# A nanobody against Porphyromonas ThiS

ThiS is a small sulfur-carrier protein of thiamine biosynthesis, and the version targeted here came from Porphyromonas. The site covered an exposed face of its β-sheet, including Ala33 and the strand from Leu58 to Gln61. Around it lay the Asn6 turn, the loop from Gly38 to Val40, and the tail carrying Tyr64.

Target sequence: MQVTINNQPITCLEGMGLAALLEAERIQVERTAIAVNGEVVPRASWPDFRLSEGDEILIIQATYGG

The starting binder was a 122-residue nanobody (VHH): QVQLQESGGGSVQAGGSLKLSCAASGRTSSILVMGWFRQAPGQDREFVATILRSGSAFYADSVKGRFTISRDNAKNTGYLQMNSLKPEDTAVYYCAAINRDSSGYVFKFDYWGQGTQVTVSS

Modelled complex:
Amino acid sequence: MQVTINNQPITCLEGMGLAALLEAERIQVERTAIAVNGEVVPRASWPDFRLSEGDEILIIQATYGG
Amino acid sequence: QVQLQESGGGSVQAGGSLKLSCAASGRTSSILVMGWFRQAPGQDREFVATILRSGSAFYADSVKGRFTISRDNAKNTGYLQMNSLKPEDTAVYYCAAINRDSSGYVFKFDYWGQGTQVTVSS
């Protein structure tokens, strides 16, 4: 199936979890917020959040600077 | 190019309320995310809240239940309703935005207002 992360297309396994995809793509998600299809996904929900074909993932800064 | 202008800051007593506004101008159709940050004297700037075009929002733990972020996409204006204010909320509040042409694995706030002062006295 195909999803997008910050407008970049990603091919992944059918029904892959959000947390699994982030790890497979080696994306650093400390200090971030994530939305799927325009809806914020709480960090506590990331381990159990399953993706679907065409999902649009937005990863944004959730803290100031480093 | 996007310009952001905050308004609505001022002085209130603890327990009071203020509503901040952030007017956007320029290429406003390119704004994906609006956010609020704050900086108290002697401290680093900290995240307060963010809102997507959908209206979905995310808050820092320190303001949950007291602050409400909103936006009017037609007016290109964001708002921060601040209730039950405490002296520790005293800071300069900054409006910020993420543009749709952002790149990378984490989109960052690249557009900033000049800030508006909020002072909460006990």

Residues were numbered sequentially along each chain, not by an antibody scheme. All structures and binding changes came from computer predictions, with nothing measured in the lab. Each mutant was made from the best design so far, called the baseline, and compared with it. Mutations always refer to the nanobody.

## The CDR3 strand and position 52

The first mutant combined Val106Asn and Phe107Tyr in CDR3. Val106 had rested on ThiS Thr32 and Ile60, while Phe107 lay against ThiS Asn6 and Leu58 and paired its backbone with Ile59 and Gln61. Predicted binding was far weaker, and no reliable pose emerged. Both mutations added polar groups to a largely nonpolar contact, which may have been costly, but their effects could not be separated.

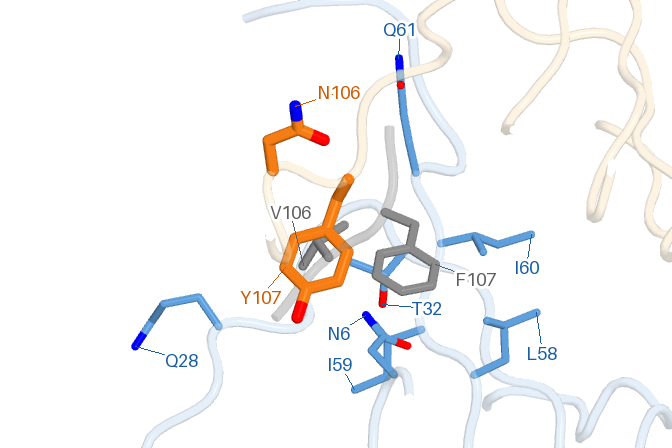
Val106Asn and Phe107Tyr overlaid on the baseline pose near ThiS Thr32 and Leu58 to Gln61, with old side chains gray, new ones orange and target residues blue. Throughout, dashed lines are the polar contacts of just the one model drawn; only those that persist from model to model count as bonds in the text.

Leu52Ile altered a CDR2 residue that leaned on the target's Gly38. The mutant ranked about the same, so the baseline stayed. Isoleucine touched ThiS Leu58 instead, apparently trading one small nonpolar contact for another.

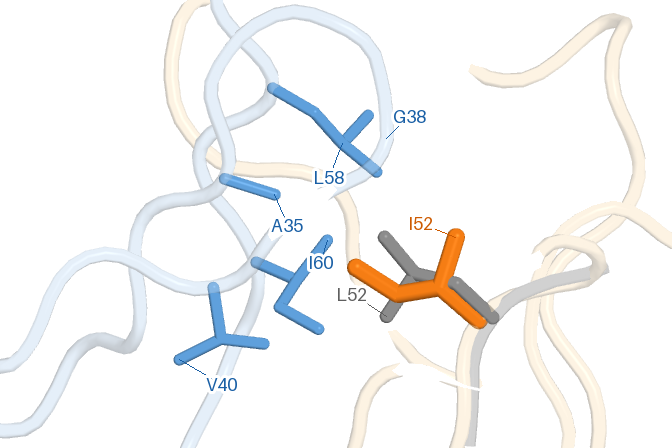
Leu52Ile near ThiS Gly38, Val40 and Leu58.

Gly104Tyr put a ring on a CDR3 residue whose backbone hydrogen-bonded to ThiS Asn6. This mutant was much less likely to bind, by the model, and could not be placed with confidence. The loop may have needed glycine's flexibility, or lacked room for so large a side chain.

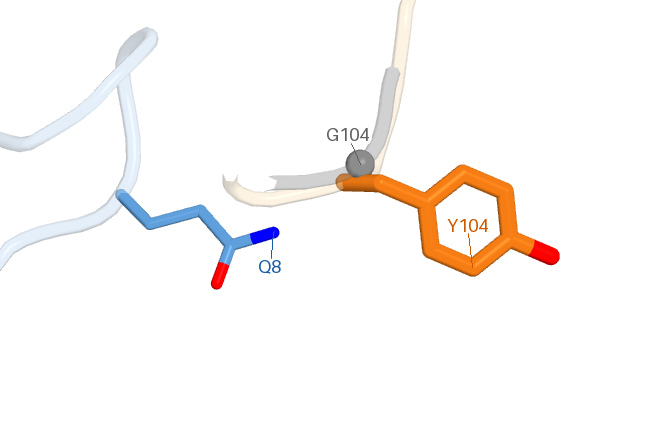
Gly104Tyr beside ThiS Gln8.

Lys108His came together with Phe109Ser. Lys108 had only grazed ThiS Gln61, whereas Phe109 packed against that residue and hydrogen-bonded to it through the backbone. The pair ranked far worse and gave no dependable complex. Losing the large phenyl group was a plausible cause, though the histidine may have contributed.

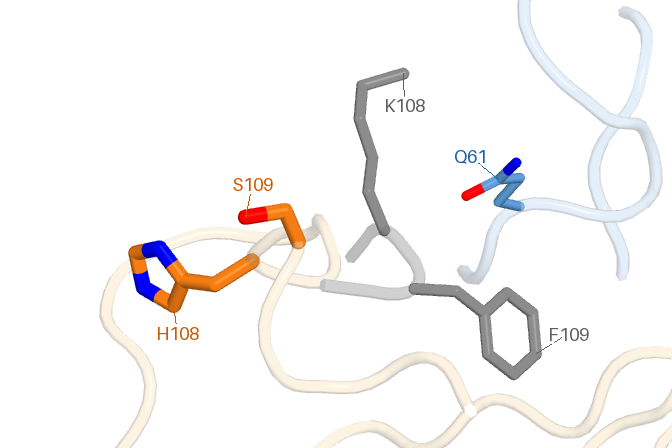
Lys108His and Phe109Ser overlaid on the baseline pose at ThiS Gln61.

Leu52His and Tyr105Lys replaced the leucine on ThiS Gly38 and a tyrosine that touched ThiS Ile27, its backbone bonded to Asn6. The result was a much poorer predicted binder with an uncertain pose. Polar or charged groups may have suited these contacts badly, but neither mutation was tested alone.

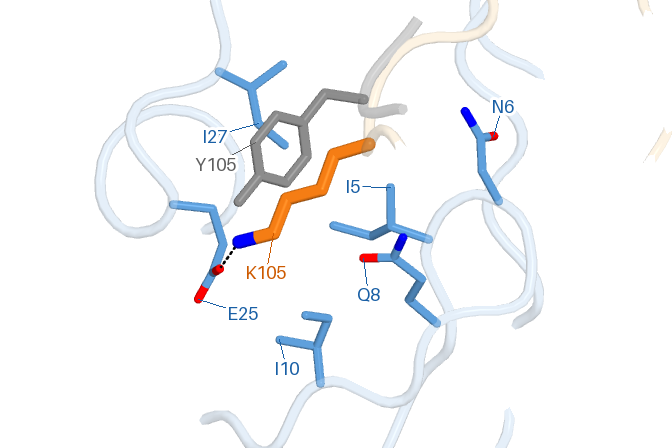
Tyr105Lys near ThiS Ile5, Asn6, Ile10 and Ile27.

Phe109Leu changed only the ring that lay on ThiS Gln61. Predicted binding fell sharply, and the model found no convincing placement. Since leucine is also hydrophobic, the position seemed to need phenylalanine's size or flat shape, perhaps to support CDR3 as well as to touch the target.

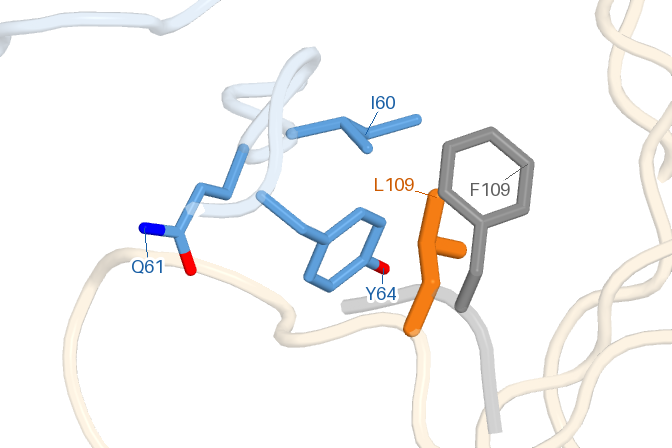
Phe109Leu near ThiS Ile60, Gln61 and Tyr64.

Tyr105Phe removed the hydroxyl from the ring by ThiS Ile27, and Phe109Asp replaced the ring on ThiS Gln61 with an acid. This mutant was expected to be a far weaker binder and also lacked a trustworthy pose. Given the leucine result, Phe109Asp was the likelier cause. The starting design remained the baseline.

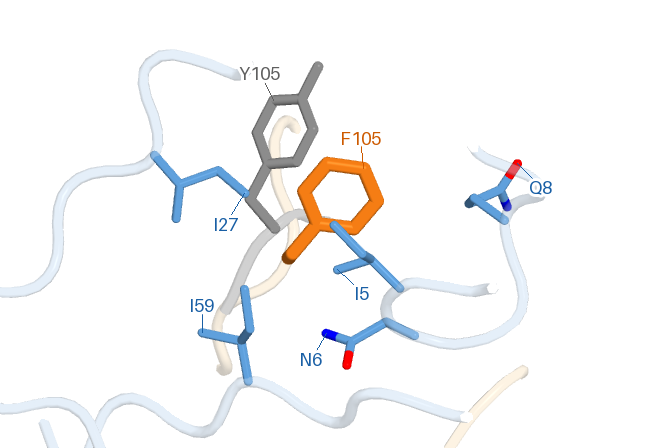
Tyr105Phe near ThiS Ile5, Asn6 and Ile27.

## CDR2 at the Gly38 loop and the sheet

Ser54Thr added a methyl group to a residue that hydrogen-bonded to the backbone of ThiS Gly38. The mutant ranked better and became the baseline. Threonine kept the bond and also packed against Gly38, probably because a glycine leaves its backbone open to close approach. Elsewhere, the nanobody's Leu32 reached ThiS Leu58, and its Phe47 reached ThiS Thr63.

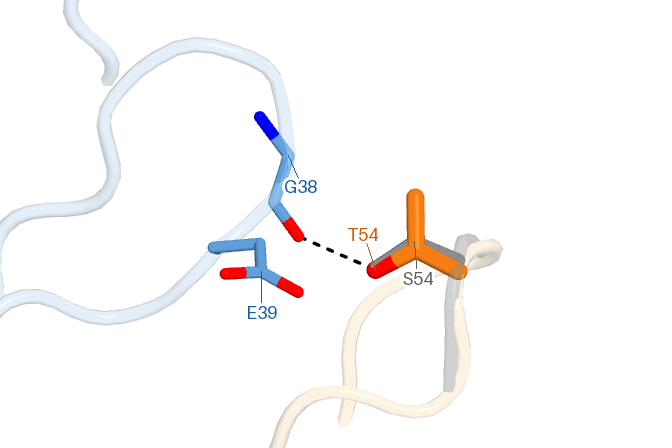
Ser54Thr beside ThiS Gly38 and Glu39.

Thr50Leu changed a CDR2 residue resting on ThiS Ile60. Predicted binding was stronger, and the mutation was carried forward. Leucine kept the same partner, and its larger, wholly nonpolar side chain probably covered the isoleucine better. The nanobody's Phe109 now also met ThiS Ile60, Tyr105 met ThiS Ile10, and Phe37 took over ThiS Thr63 from Phe47. Its Leu32 and Leu52 lost touch with ThiS Leu58.

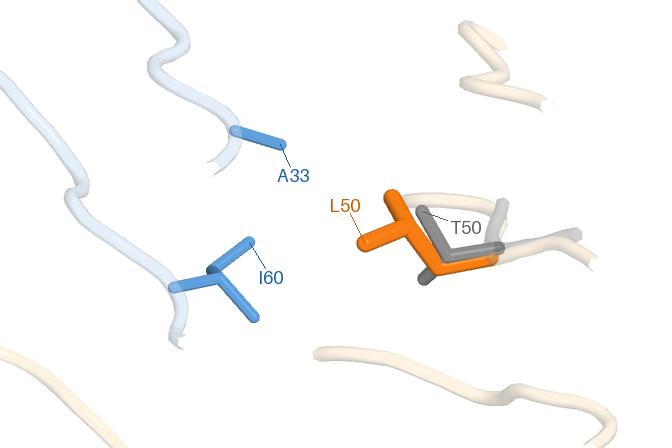
Thr50Leu near ThiS Ala33 and Ile60.

## The flanks of the CDR3 strand

Lys108Arg exchanged one positive residue for another at a position that by now packed on ThiS Gln61. Predicted binding was essentially unchanged, and lysine was retained. Arginine made the same contact, suggesting that either long side chain could serve.

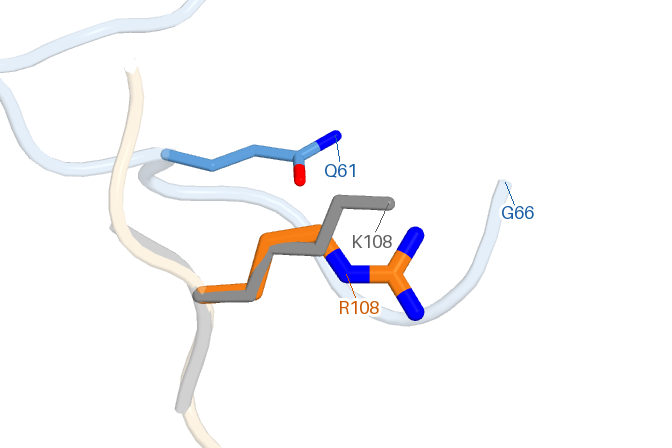
Lys108Arg near ThiS Gln61 and Gly66.

Arg100Ser shortened a CDR3 side chain that merely brushed ThiS Asn7. The mutant was about as likely to bind, by the model, and was not adopted. Serine made no lasting contact with the target, so the arginine had probably contributed little.

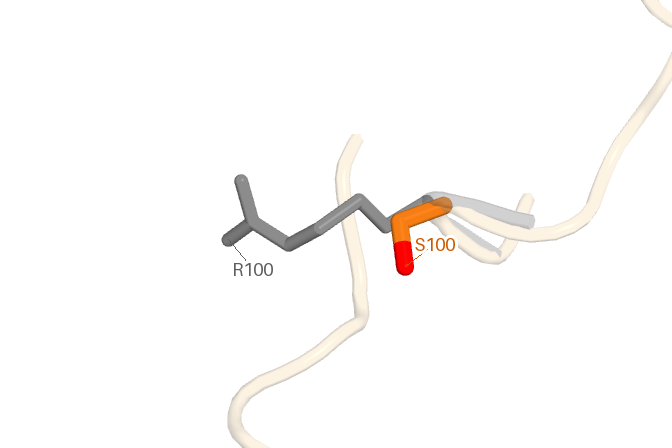
Arg100Ser, with no target residue close enough to be drawn.

Asn99Leu was paired with Tyr105Pro. Asn99 had no consistent target contact, while Tyr105 spread over ThiS Ile5, Gln8, Ile10 and Ile27 and bonded through its backbone to Asn6. The pair gave a better predicted binder, and both mutations entered the baseline. Leu99 stayed off the target, and Pro105 kept only the backbone bond. The nanobody's Leu32 gained contact with ThiS Leu58 and its Val106 with ThiS Ile60, while Phe37 left ThiS Thr63. The tyrosine's packing was evidently dispensable in this setting. Proline may have stiffened the loop in a useful shape, or leucine may have supported it internally, but neither could be credited alone.

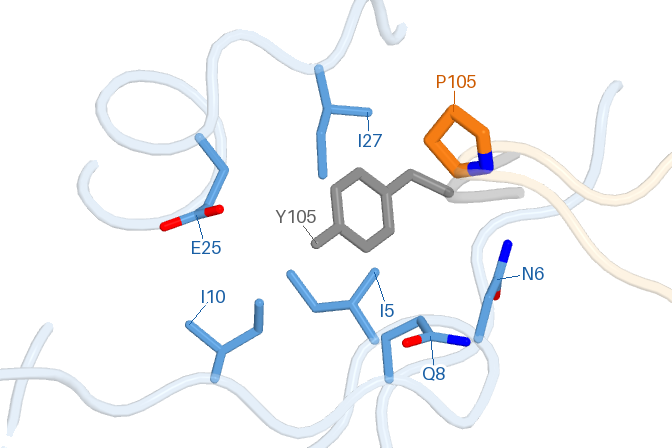
Tyr105Pro near ThiS Ile5, Asn6, Gln8, Ile10 and Ile27.

## Contacts around Leu58 and Ile60

Leu32Trp enlarged the CDR1 residue lying on ThiS Leu58. It ranked worse, although tryptophan kept that contact and extended to ThiS Asn7. The contacts did not explain the drop, but the bulky ring may have fitted awkwardly at this edge.

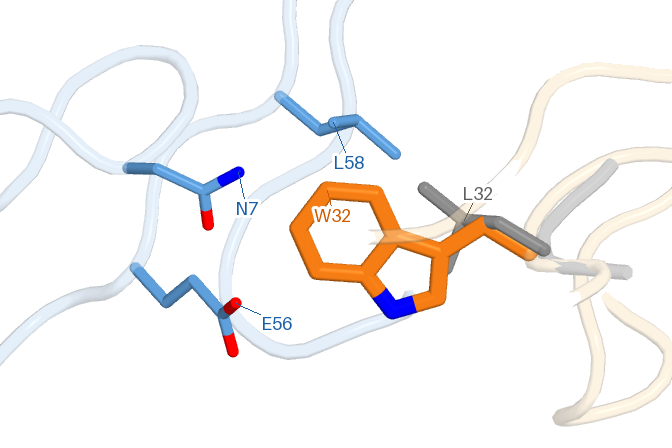
Leu32Trp near ThiS Asn7, Glu56 and Leu58.

Leu52Val and Phe109Gln altered the residues on ThiS Gly38 and Ile60, respectively. The model made this mutant much less likely to bind. Valine still touched Gly38, but glutamine traded the Ile60 packing for a hydrogen bond to the backbone of ThiS Gln61, and the nanobody's Leu32 came away from ThiS Leu58. As in the other mutants at position 109, losing the ring probably mattered, though valine's share was unknown.

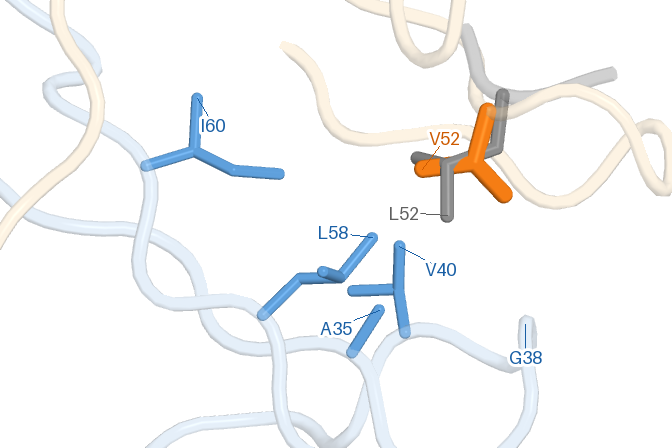
Leu52Val near ThiS Gly38, Val40 and Leu58.

Ser56Asp in CDR2 was combined with Ser102Pro in CDR3. Ser56 had packed against ThiS Glu39 and hydrogen-bonded to it and to the backbone of Val40, while Ser102 hardly reached ThiS Asn7. Predicted binding was much weaker. Aspartate kept the Val40 bond and packed on both residues, but lost the bond to Glu39, whose negative charge probably repelled it. Pro102 made no stable target contact and may have bent the loop, since the nanobody's Gly104 lost its bond to ThiS Asn6. Either mutation could have been responsible.

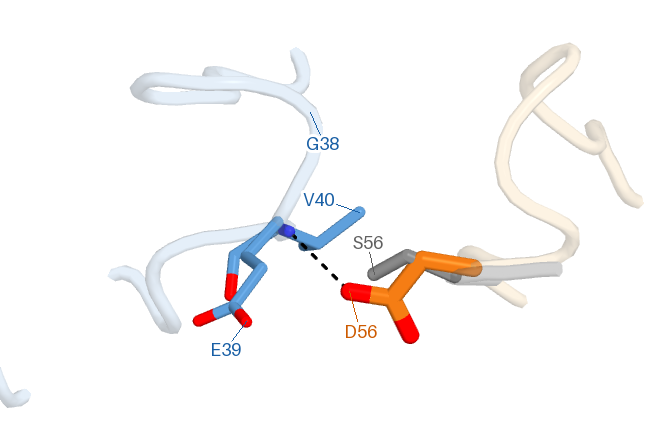
Ser56Asp beside ThiS Gly38, Glu39 and Val40.

Phe107Arg placed a charge where the ring had lain on ThiS Asn6 and Leu58, at the residue whose backbone paired with ThiS Ile59 and Gln61. The mutant ranked far worse. The pairing survived, and arginine both touched Asn6 and hydrogen-bonded to its backbone, but the Leu58 contact disappeared. The nanobody's Val106 also left ThiS Ile60, and its Phe58 left ThiS Ala62. A new polar bond apparently could not replace nonpolar cover over the strand.

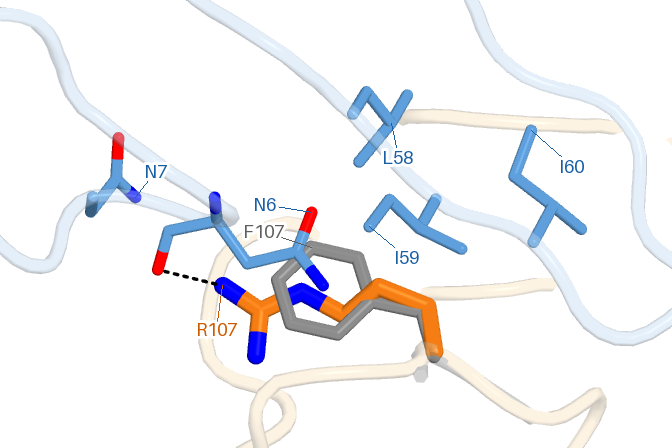
Phe107Arg near ThiS Asn6, Leu58, Ile59 and Ile60.

## CDR1 and CDR2 along Ala33 and Val40

Val33Tyr and Ser56Trp introduced large rings in place of a CDR1 valine that skimmed ThiS Ile60 and the serine bonded to ThiS Glu39 and Val40. The outcome was a far poorer predicted binder, without a credible pose. Crowding at either position was possible, as was the loss of serine's hydroxyl.

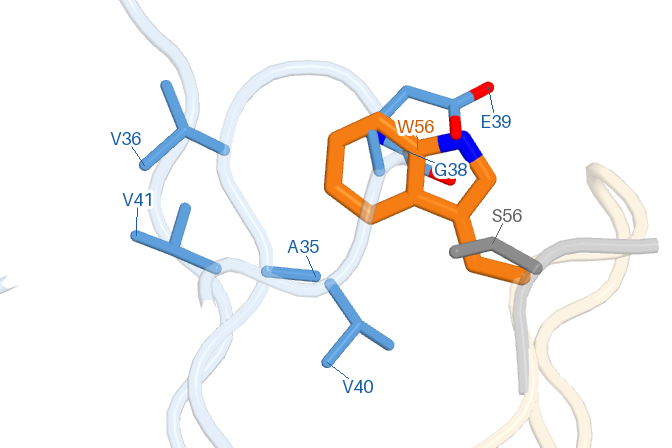
Ser56Trp overlaid on the baseline pose near ThiS Gly38 to Val41.

Leu50Thr restored the original residue over ThiS Ile60, while Thr54Asn replaced the threonine that bonded to and packed on ThiS Gly38. This mutant was expected to be a much weaker binder. Asparagine kept those contacts and added a hydrogen bond to ThiS Glu39, but Thr50 scarcely touched Ile60. The nanobody's Phe109 also lost ThiS Ile60, although Phe107 gained it, and Val106 and Lys108 stopped packing on ThiS Gln61. Poorer cover at position 50 fitted the earlier gain from leucine, but asparagine may have added to the loss.

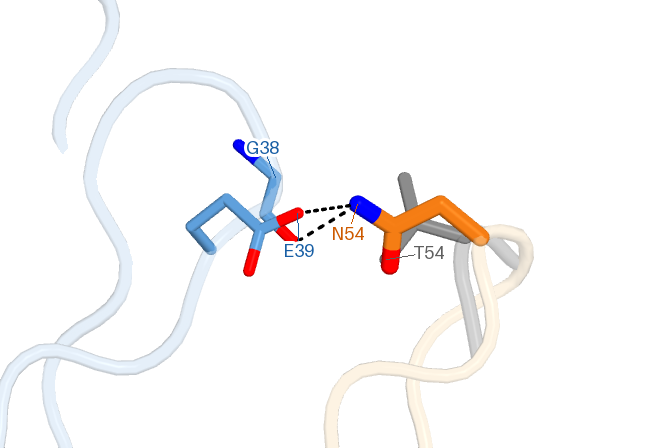
Thr54Asn beside ThiS Gly38 and Glu39.

Phe58Trp enlarged the CDR2 ring that sat on ThiS Ala33, Val40 and Ala62. Predicted binding was weaker. Tryptophan kept those partners and added ThiS Thr32, and the nanobody's Phe37 touched ThiS Thr63, so the contacts offered no clear explanation. Phenylalanine may simply have matched this shallow patch better.

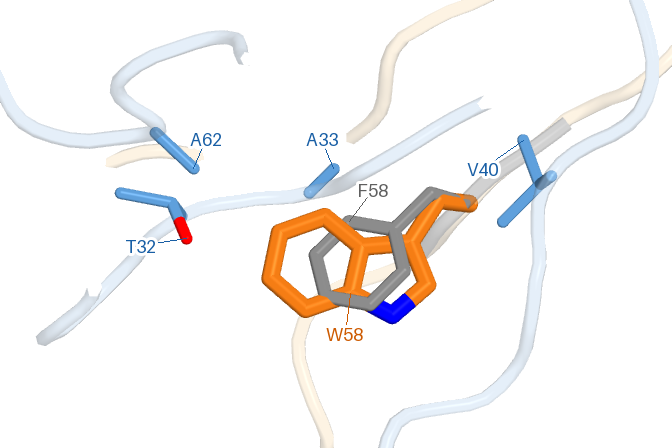
Phe58Trp near ThiS Thr32, Ala33, Val40 and Ala62.

## The whole interface

The best design carried Thr50Leu, Ser54Thr, Asn99Leu and Tyr105Pro. It ranked far better than the starting nanobody, and its interface was predicted with confidence.

Final sequence: QVQLQESGGGSVQAGGSLKLSCAASGRTSSILVMGWFRQAPGQDREFVALILRTGSAFYADSVKGRFTISRDNAKNTGYLQMNSLKPEDTAVYYCAAILRDSSGPVFKFDYWGQGTQVTVSS

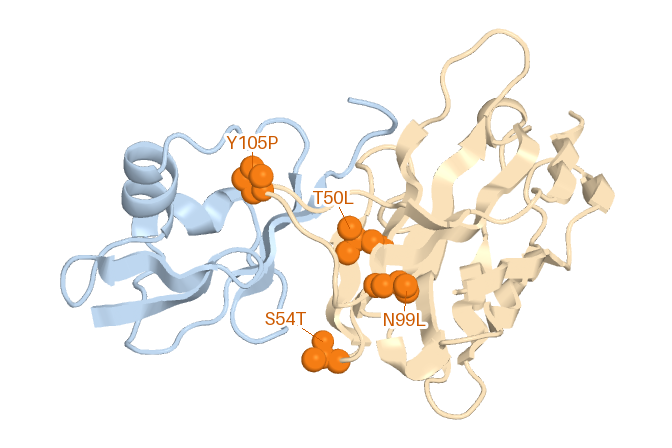
The final complex, with ThiS pale blue, the nanobody pale orange and side chains that differ from the start shown as orange spheres.

The predictions favored a binder that paired its CDR3 backbone with ThiS Ile59 and Gln61 and covered the neighboring sheet with nonpolar side chains. The nanobody's Leu50, Val106 and Phe109 lay over ThiS Ile60, its Leu32 and Phe107 over ThiS Leu58, and its Phe58 over ThiS Ala33, Val40 and Ala62. Phenylalanine was preferred at binder positions 107 and 109, and even leucine was a poor substitute at 109. Framework residues Phe37, Arg45 and Trp112 packed on ThiS Tyr64 and Phe47 on ThiS Ala62, but none was varied.

At the rim, the predictions favored small hydroxyl residues, Thr54 and Ser56, against the target's Gly38 to Val40 loop, with leucine or isoleucine at binder position 52. Near ThiS Asn6 they favored the backbone bonds of Gly104 and Pro105, the latter tested only alongside Leu99. Serine at binder position 100 and arginine at 108 made little difference.

The changes to avoid, by the model, were larger rings at binder positions 32, 58 and 104, loss of the rings at 107 and 109, and probably an acid facing ThiS Glu39. Extra contacts or hydrogen bonds did not by themselves improve predicted binding, particularly when nonpolar packing on ThiS Leu58 or Ile60 was lost in exchange.